# Single-residue variants of a minibinder against 50S ribosomal protein L5

## Sequences and site

The target, 50S ribosomal protein L5: MSLHGGTWRVHSSAVDDIELITEALTWLAGEDSVIDVKSGKSALGAPQMTLVARLSRKDALKSLGRISIGSLGRLLEEGLDARIDDEKVLHLRISISELVRGNARLCENDGDPVVKGRFKLEAYPGDDVVALATNLICELRG

The starting design, a 92-residue minibinder: GSRERTVQLAPGVELRLRSELPDAEERHYIVYAEFYLPVEVDGRERTRELGFAIERLGDETRMTPGVLADESDPVVRRAREEAIAFFREVVR

Predicted structure:
């Protein structure tokens, strides 16, 4: 079982160093990843940038493998059902503050800025998508 | 108008506070709090800009910490407290 690819998306706020965030995102996504940058504004009007790394099938697997072993274990303990949508997309939230320090760790919903991941799962009709994703995460944890 | 203030957070660490008032009639206020600390990035210690932004539009207020603002650091916590205090003065 594999992935069709994926994306990582993050916002860089008006008080952030966009070069630092770009470096962190490149490490997570892979050296060859293309990062699209788009300017915009926060909900209340402050300048912000949105960065998106788009990953090929091969790079998406490698990127998920960079997630810390503790975080992969937590995904397995909590179960993946709630993180997979009707379109077979696995959704992940990575702490940006840990990422800029070299650690890819899951972020629990506490309001901190995150890197959002979307990974389309490759499954045949009739497959149990949650079970396939669980096996994938087990293999990545090792 | 706009306001500015500086606060010494620690020896050699100056917090710069400033406010912008993009649209007073819509009650649109922005406060920036910026300071520099040595942080470890990629195994190397480098001095980096850290900060907080506090935004008010109408009755909605949002505080956004910069990604390097580690609240386990007491200097960062004090910067947050000073930014909130300054914001309250600006919007009073």
């Amino acid at each position: 079982m594999s992935l069709h690819g994926g994306t990582w998306r993050v916002h860089s706020s008006a008080v952030d160093d966009i070069e630092l965030i770009t470096e962190a995102l490149t490490w997570l996504a892979g050296e060859d990843s293309v990062i699209d940058v788009k300017s915009g504004k926060s909900a209340l009007g402050a300048p912000q940038m949105t960065l998106v790394a788009r990953l090929s099938r091969k790079d998406a697997l490698k990127s998920l493998g960079r997630i810390s072993i503790g975080s992969l274990g937590r995904l397995l303990e909590e179960g993946l059902d709630a993180r997979i949508d009707d379109e077979k997309v696995l959704h992940l939230r990575i702490s940006i503050s840990e990422l800029v320090r070299g650690n890819a760790r899951l972020c629990e919903n506490d309001g901190d800025p995150v890197v959002k991941g979307r990974f389309k799962l490759e499954a045949y009709p009739g497959d149990d998508v949650v079970a396939l994703a669980t096996n994938l995460i087990c293999e990545l944890r090792g | 108008g706009s306001r500015e203030r500086t606060v010494q957070l620690a020896p050699g660490v100056e917090l710069r506070l400033r406010s912008e008032l993009p649209d007073a009639e819509e009650r649109h206020y922005i406060v920036y709090a910026e300071f520099y600390l040595p942080v470890e990035v990629d195994g190397r210690e480098r001095t980096r800009e850290l900060g907080f932004a506090i935004e008010r539009l109408g009755d909605e207020t949002r505080m956004t910490p910069g990604v390097l603002a580690d609240e386990s650091d007491p200097v960062v916590r004090r910067a947050r407290e000073e930014a909130i205090a300054f914001f309250r003065e600006v919007v009073r």

The site has three parts. A target loop from Ser13 to Asp17 places the small hydrophobic residues Ala14 and Val15 beside the acidic pair Asp16 and Asp17. A second segment, from Ser42 to Pro47, presents Leu44 and Ala46. A helical patch combines Leu20, Ile21, Ile96 and Val100 with charged residues that include Glu23 and Arg101. The binder meets this surface with its third, fourth and fifth strands and a following loop.

All structures and binding changes described here are computational predictions, not experimental observations. Each variant makes one edit to the incumbent, the best design so far, and is compared with it.

## The binder's fourth and fifth strands

Thr61Trp is predicted to impair binding severely. In the starting design, binder Thr61 lies on the fifth strand and only grazes target Leu44. The variant has no reliable docked arrangement, so its contacts cannot be read. A bulky indole may simply not fit where threonine does, and the edit is dropped.

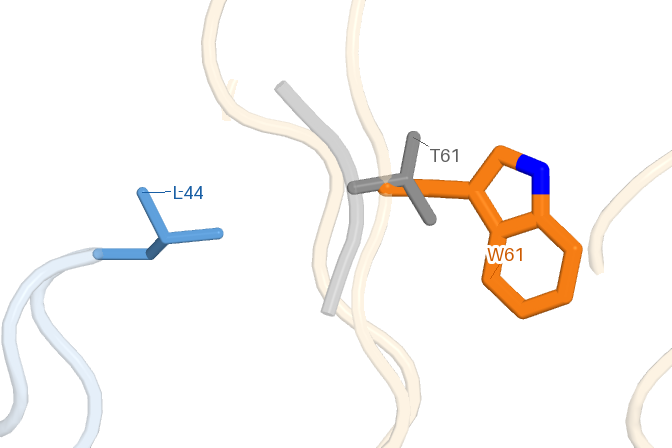
Thr61Trp near target Leu44, with the variant overlaid on the earlier pose, the old side chain in gray, the new one in orange and the target in blue. Dashes in these pictures mark polar contacts in a single prediction; the text counts only contacts that most of the models share.

Thr64His, on the same strand, is computed to be strongly unfavorable. The threonine sits at the fringe of target Ser13 and Val15, and with histidine the binder cannot be placed with any certainty. The cause is unresolved, but light contact evidently does not guarantee that a position accepts a larger residue.

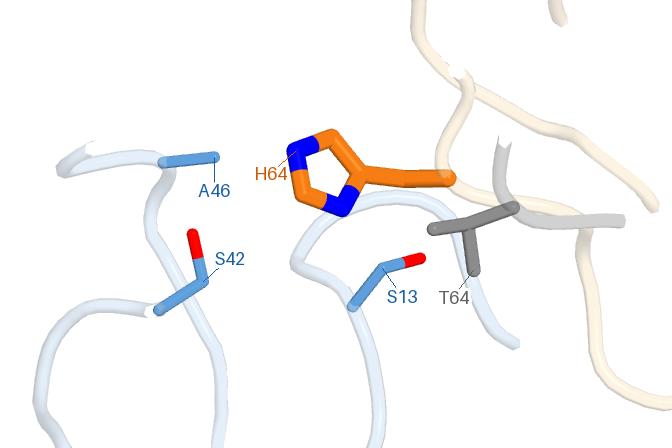
Thr64His with target Ser13, Ser42 and Ala46.

For Glu55Phe, the prediction is a large impairment of binding. Binder Glu55, on the fourth strand, hydrogen-bonds to target Ser42 and the backbone of Ala46 while resting against Leu44 and Ala46. A phenyl ring cannot supply those hydrogen bonds, which plausibly explains why no dependable complex emerges. The starting design remains the incumbent.

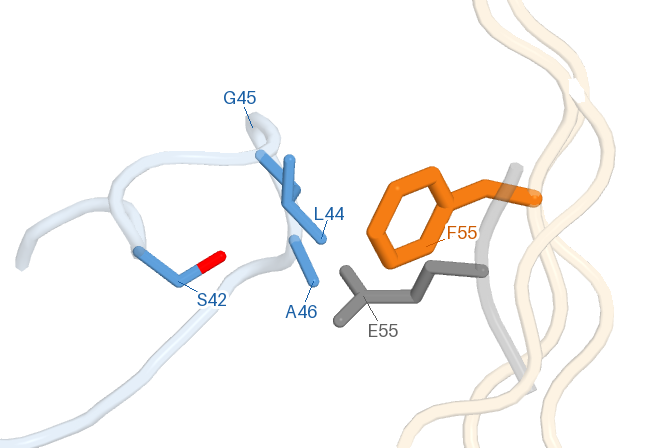
Glu55Phe with target Ser42, Leu44, Gly45 and Ala46.

## The fourth strand and the target's acidic residues

Glu49Lys is predicted to improve binding and is carried forward. Binder Glu49 has no persistent partner, whereas lysine hydrogen-bonds to the backbone of target Ala14 and Asp16 and lies against Val15 and Asp16. Binder Arg48 also gains a salt bridge to target Glu23. The likely benefit is twofold: a negative charge leaves the vicinity of an acidic loop, and a flexible hydrogen-bond donor takes its place.

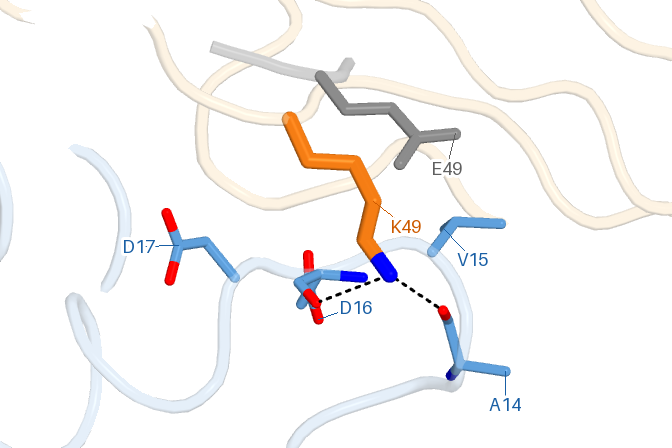
Glu49Lys with target Ala14, Val15, Asp16 and Asp17.

Arg48Tyr is computed to be about neutral. Binder Arg48 forms salt bridges with target Asp17 and Glu23 and leans on Leu20, and tyrosine keeps only the Leu20 contact. However, binder Arg46 now pairs with target Glu23, and the backbone of binder Lys49 hydrogen-bonds to target Asp17. These neighbors may make up for the loss. The incumbent keeps Arg48.

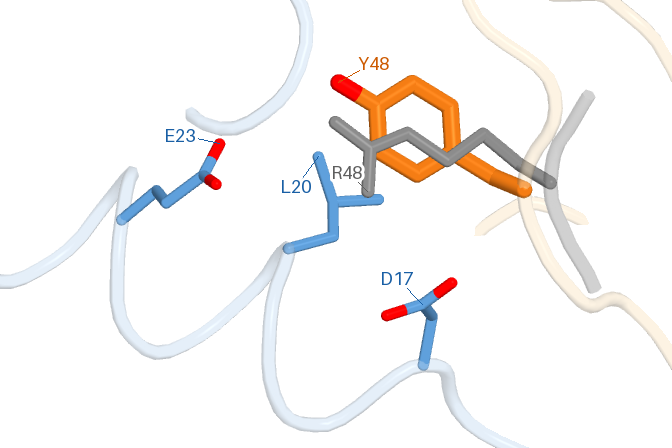
Arg48Tyr with target Asp17, Leu20 and Glu23.

## The fourth strand from target Val15 to Leu44

Ala53Leu is computed to be strongly favorable, and this variant becomes the incumbent. Binder Ala53 scarcely reaches target Val15, while leucine packs against both Val15 and Ala46. The longer hydrophobic side chain appears to fill a space between the two target segments, covering nonpolar surface that a methyl group leaves open.

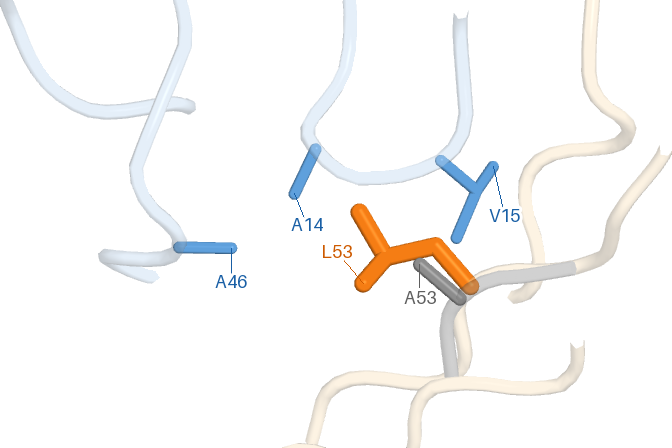
Ala53Leu with target Ala14, Val15 and Ala46.

Predicted binding is essentially unchanged by Lys49Arg. In the current incumbent, binder Lys49 rests against target Asp16, and arginine instead hydrogen-bonds to that residue's backbone. Both side chains are long, positively charged donors, so either seems to suit the acidic loop. Lysine stays.

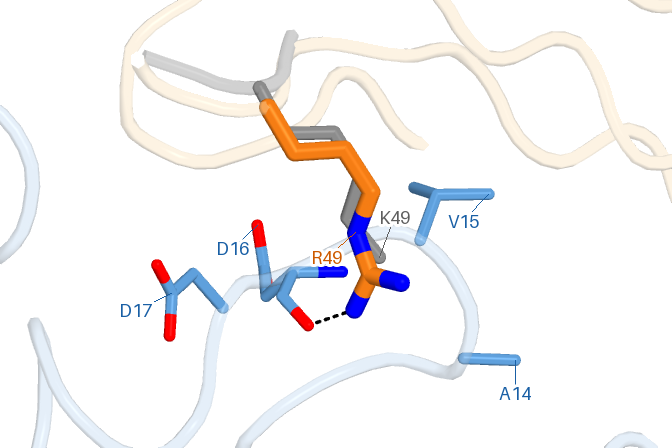
Lys49Arg beside the target loop from Ala14 to Asp17.

Leu57Val makes little computed difference and is not adopted. Either side chain contacts target Leu44, and in the variant binder Arg48 also settles against target Leu20. The shorter valine apparently supplies enough hydrophobic surface at this position.

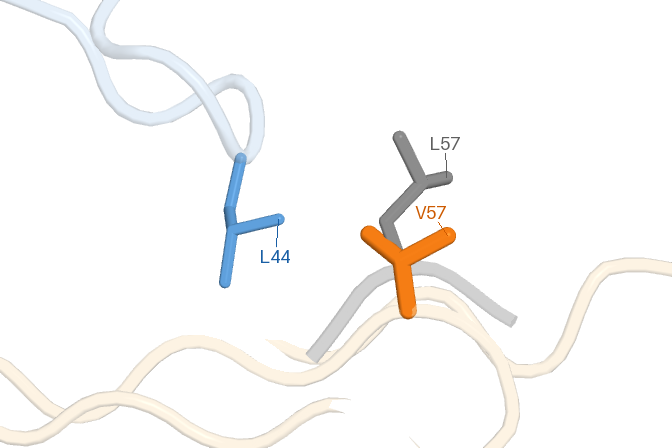
Leu57Val beside target Leu44.

Gly51Tyr is predicted to impair binding sharply. Binder Gly51 only brushes target Val15, whereas tyrosine hydrogen-bonds to Ser13 and Asp16 and packs against them and Val15. Binder Lys49 also gains a hydrogen bond to the target Val15 backbone. In exchange, binder Tyr32 loses target Ala14, and binder Glu34 and Leu53 both lose target Val15. The ring probably wedges between sheet and loop, displacing packing that matters more than the contacts it adds. Glycine is retained.

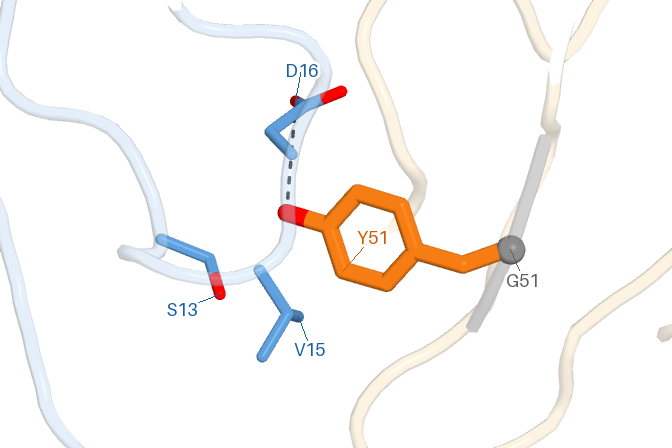
Gly51Tyr with target Ser13, Val15 and Asp16.

## The sheet opposite target Val15

Phe52Ser is computed to be unfavorable. Both residues have only marginal contact with target Val15, so the interface does not explain the result. Side chains alternate faces along a strand, and binder Phe52, next to the target-facing Leu53, may support the binder's own fold in a way that serine cannot.

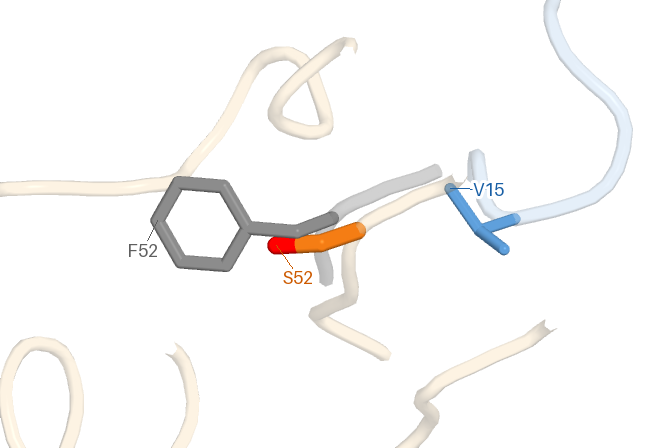
Phe52Ser with target Val15.

A large predicted impairment follows from Ala33Trp, on the binder's third strand. Tryptophan engages target Val15 no more than alanine does, and the neighboring binder Glu34 loses its contact with that valine. The added bulk may distort the sheet while offering the target nothing. The incumbent keeps both Phe52 and Ala33.

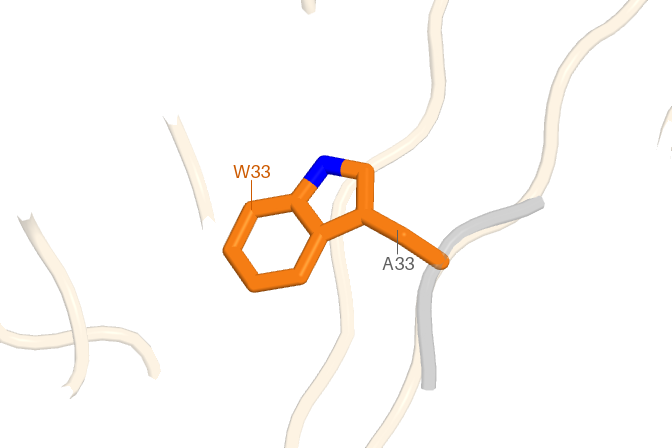
Ala33Trp, with no target residue near enough to be drawn.

With Glu34Leu, computed binding stays about level. Leucine lies against target Val15 as the glutamate does, while binder Tyr32 loses its contact with Val15. The position seems to need no charge, and a more hydrophobic residue brings no net gain, so Glu34 remains.

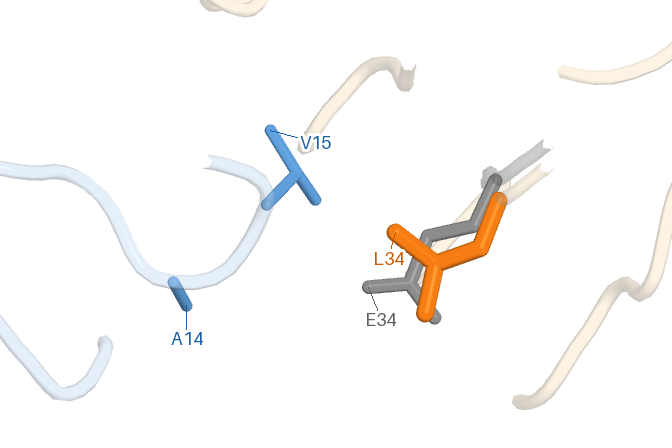
Glu34Leu with target Ala14 and Val15.

## Around target Leu44 to Pro47

Glu60Pro is predicted to impair binding and is set aside. Binder Glu60, on the fifth strand, rests on target Leu44, but proline makes no lasting contact. Binder His28 loses its hydrogen bond to the target Leu44 backbone, and binder Glu55 loses both its hydrogen bond and its packing with target Ala46. New contacts, from binder Ile30 to target Gly45 and binder Tyr32 to target Pro47, evidently do not compensate. Proline restricts the backbone and lacks an amide hydrogen, so it may reshape the strand and shift the sheet across this segment.

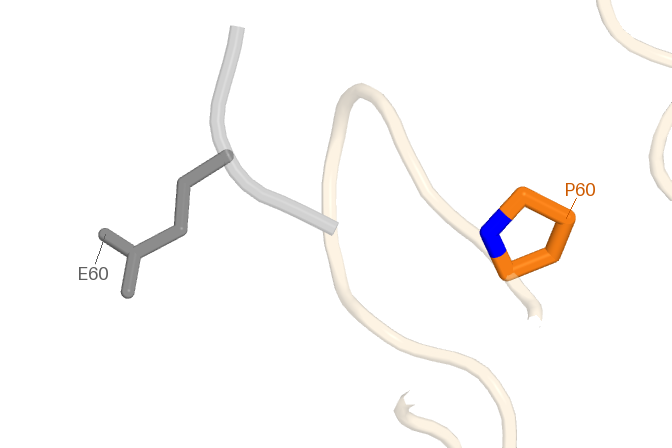
Glu60Pro, with the earlier binder overlaid on the new pose and no target residue near enough to be drawn.

Ile30His is computed to be neither favorable nor unfavorable. On the binder's third strand, histidine meets target Ala46 just as isoleucine does, and no other contact changes. This position appears to tolerate a more polar side chain, though the incumbent keeps Ile30.

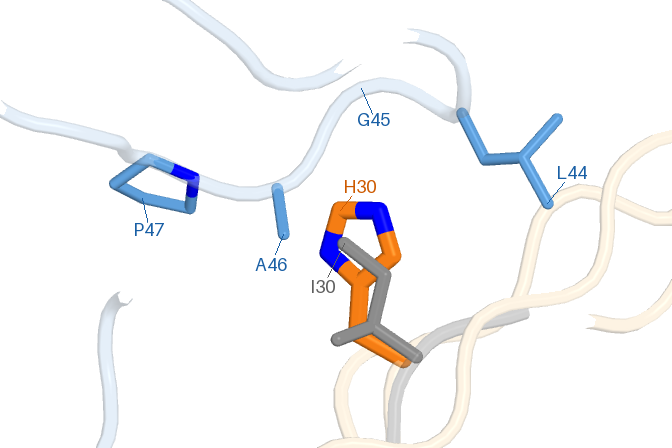
Ile30His with target Leu44, Gly45, Ala46 and Pro47.

## Hydrophobic contacts at the helical patch and the sheet

The binder loop edit Leu68Val is computed to be unfavorable. Leucine spans target Leu20 and Val100, and its backbone hydrogen-bonds to target Arg101. Valine preserves the Val100 contact and the hydrogen bond but loses Leu20. Being a carbon shorter, it probably cannot bridge the patch, and Leu68 is retained.

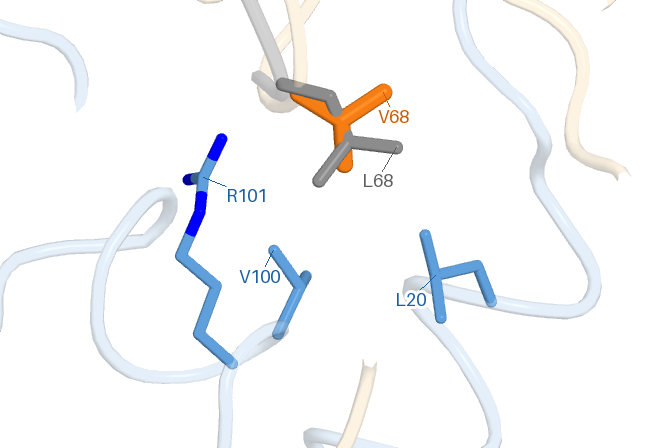
Leu68Val with target Leu20, Val100 and Arg101.

On the fourth strand, Leu53Lys is predicted to impair binding. Lysine still contacts target Ala46 but exchanges Val15 for Ser13. Binder Lys49 gains a hydrogen bond to the target Ala14 backbone, while binder Val67 loses its packing against target Asp16 and Val100. Together with the alanine comparison, this suggests that position 53 needs nonpolar bulk at target Val15 and that length alone is insufficient. Leucine stays.

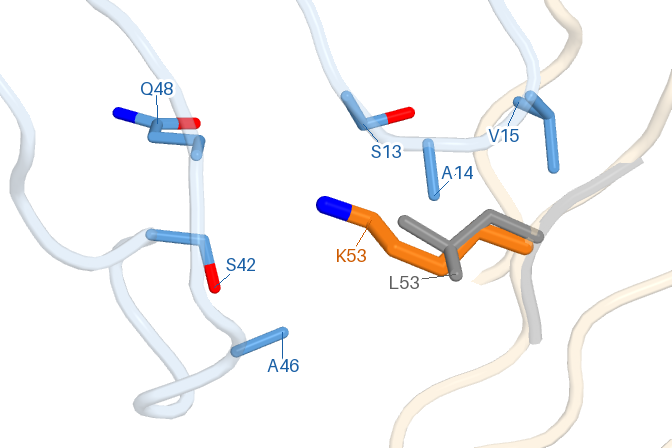
Leu53Lys with target Ser13, Ala14, Val15, Ser42, Ala46 and Gln48.

## The binder loop at target Val15 and Asp16

Gly66Ser is predicted to improve binding and enters the incumbent. Binder Gly66 hardly meets target Val15 and Asp16, whereas serine sits against both. Elsewhere, binder Arg46 gains a salt bridge to target Glu23, binder Arg48 contacts target Leu20, and binder Lys49 hydrogen-bonds to the target Ala14 backbone. Binder Val67 gives up its packing against target Asp16, and the binder Leu68 backbone its hydrogen bond to target Arg101. A small side chain may fill a gap and steady the loop, although the accompanying shifts could also contribute.

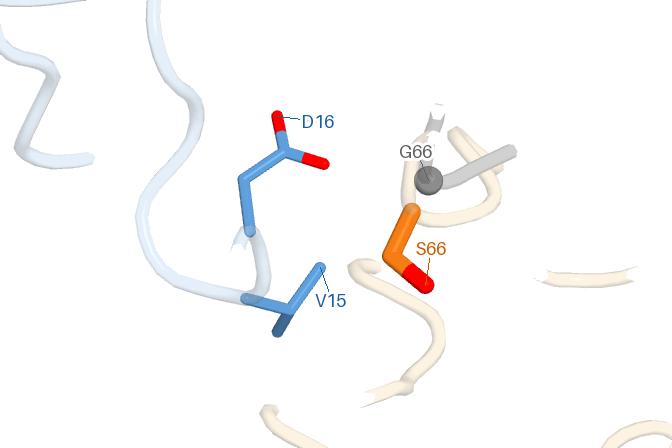
Gly66Ser with target Val15 and Asp16.

Ser66Asn is computed to be unfavorable against this new incumbent. Asparagine keeps the packing against target Val15 and forms hydrogen bonds to its backbone and to Asp16, and the contacts just lost by binder Val67 and Leu68 return. However, binder Arg46 and Arg48 both lose their salt bridges to target Glu23, and Arg48 also leaves target Leu20. The larger side chain may reposition the binder, gaining local bonds at the expense of those along the helix. Serine is kept.

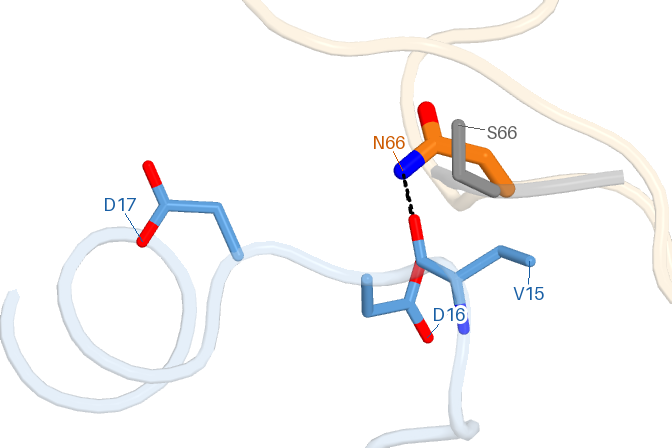
Ser66Asn with target Val15, Asp16 and Asp17.

## The third strand at target Ala46

Ile30Leu leaves predicted binding much the same and is not carried forward. Leucine preserves the isoleucine's contact with target Ala46, while binder Lys49 loses its hydrogen bond to the target Ala14 backbone. As with histidine, the exact shape of the side chain at position 30 seems to matter little.

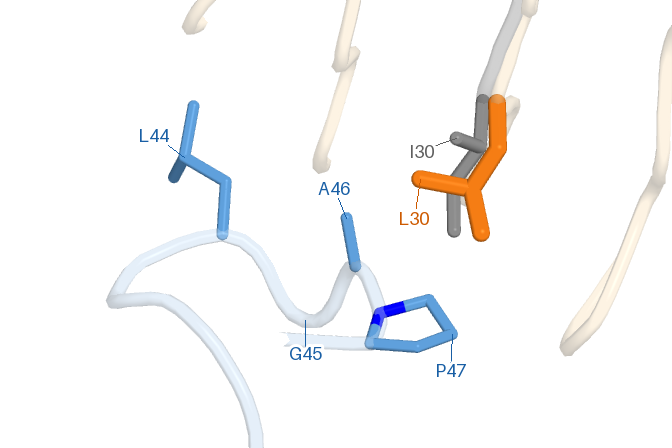
Ile30Leu beside the target segment from Leu44 to Pro47.

## The whole interface

The best design overall carries Glu49Lys, Ala53Leu and Gly66Ser, and it is predicted to bind far better than the starting design. Its interface is modeled with confidence.

Its sequence: GSRERTVQLAPGVELRLRSELPDAEERHYIVYAEFYLPVEVDGRERTRKLGFLIERLGDETRMTPSVLADESDPVVRRAREEAIAFFREVVR

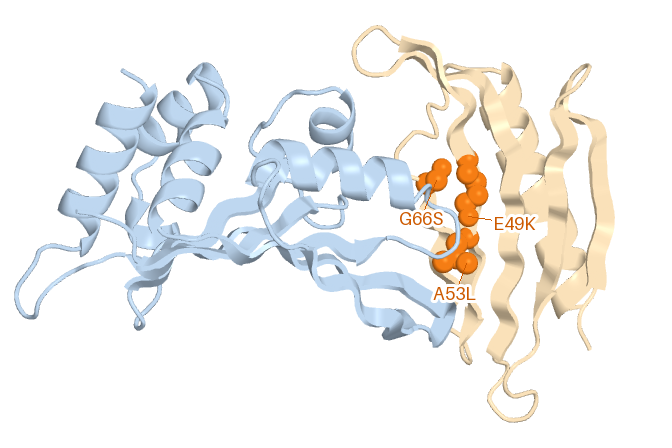
The whole final complex, with the target in pale blue, the binder in pale orange and the side chains that differ from the start as orange spheres.

Around target Val15, the predictions favor side chains closely matched to the available space. Binder position 53 does best with a hydrophobic residue such as leucine, which reaches both target Val15 and Ala46. Position 49 favors lysine or arginine over glutamate beside the acidic loop. At position 66, serine is preferred to both the smaller glycine and the larger asparagine.

On either side, the predictions favor keeping binder Glu55 as a polar partner for target Ser42 and the Ala46 backbone, and binder Leu68 for its reach to target Leu20. In the final model, binder Val67 covers target Ile21, Ile96 and Val100, binder Arg46 and Arg48 pair with target Glu23, and binder His28, Leu57, Glu60 and Arg62 surround target Leu44. Binder positions 30, 34, 48 and 57 accept the replacements tried with little computed effect.

The predictions disfavor large rings at binder positions 33, 51, 55, 61 and 64, proline at 60, lysine at 53, and trimming Phe52 to serine. They favor a binder that packs closely around target Val15 and Ala46 and offers positive charge to the acidic surface, without adding bulk that displaces neighboring contacts.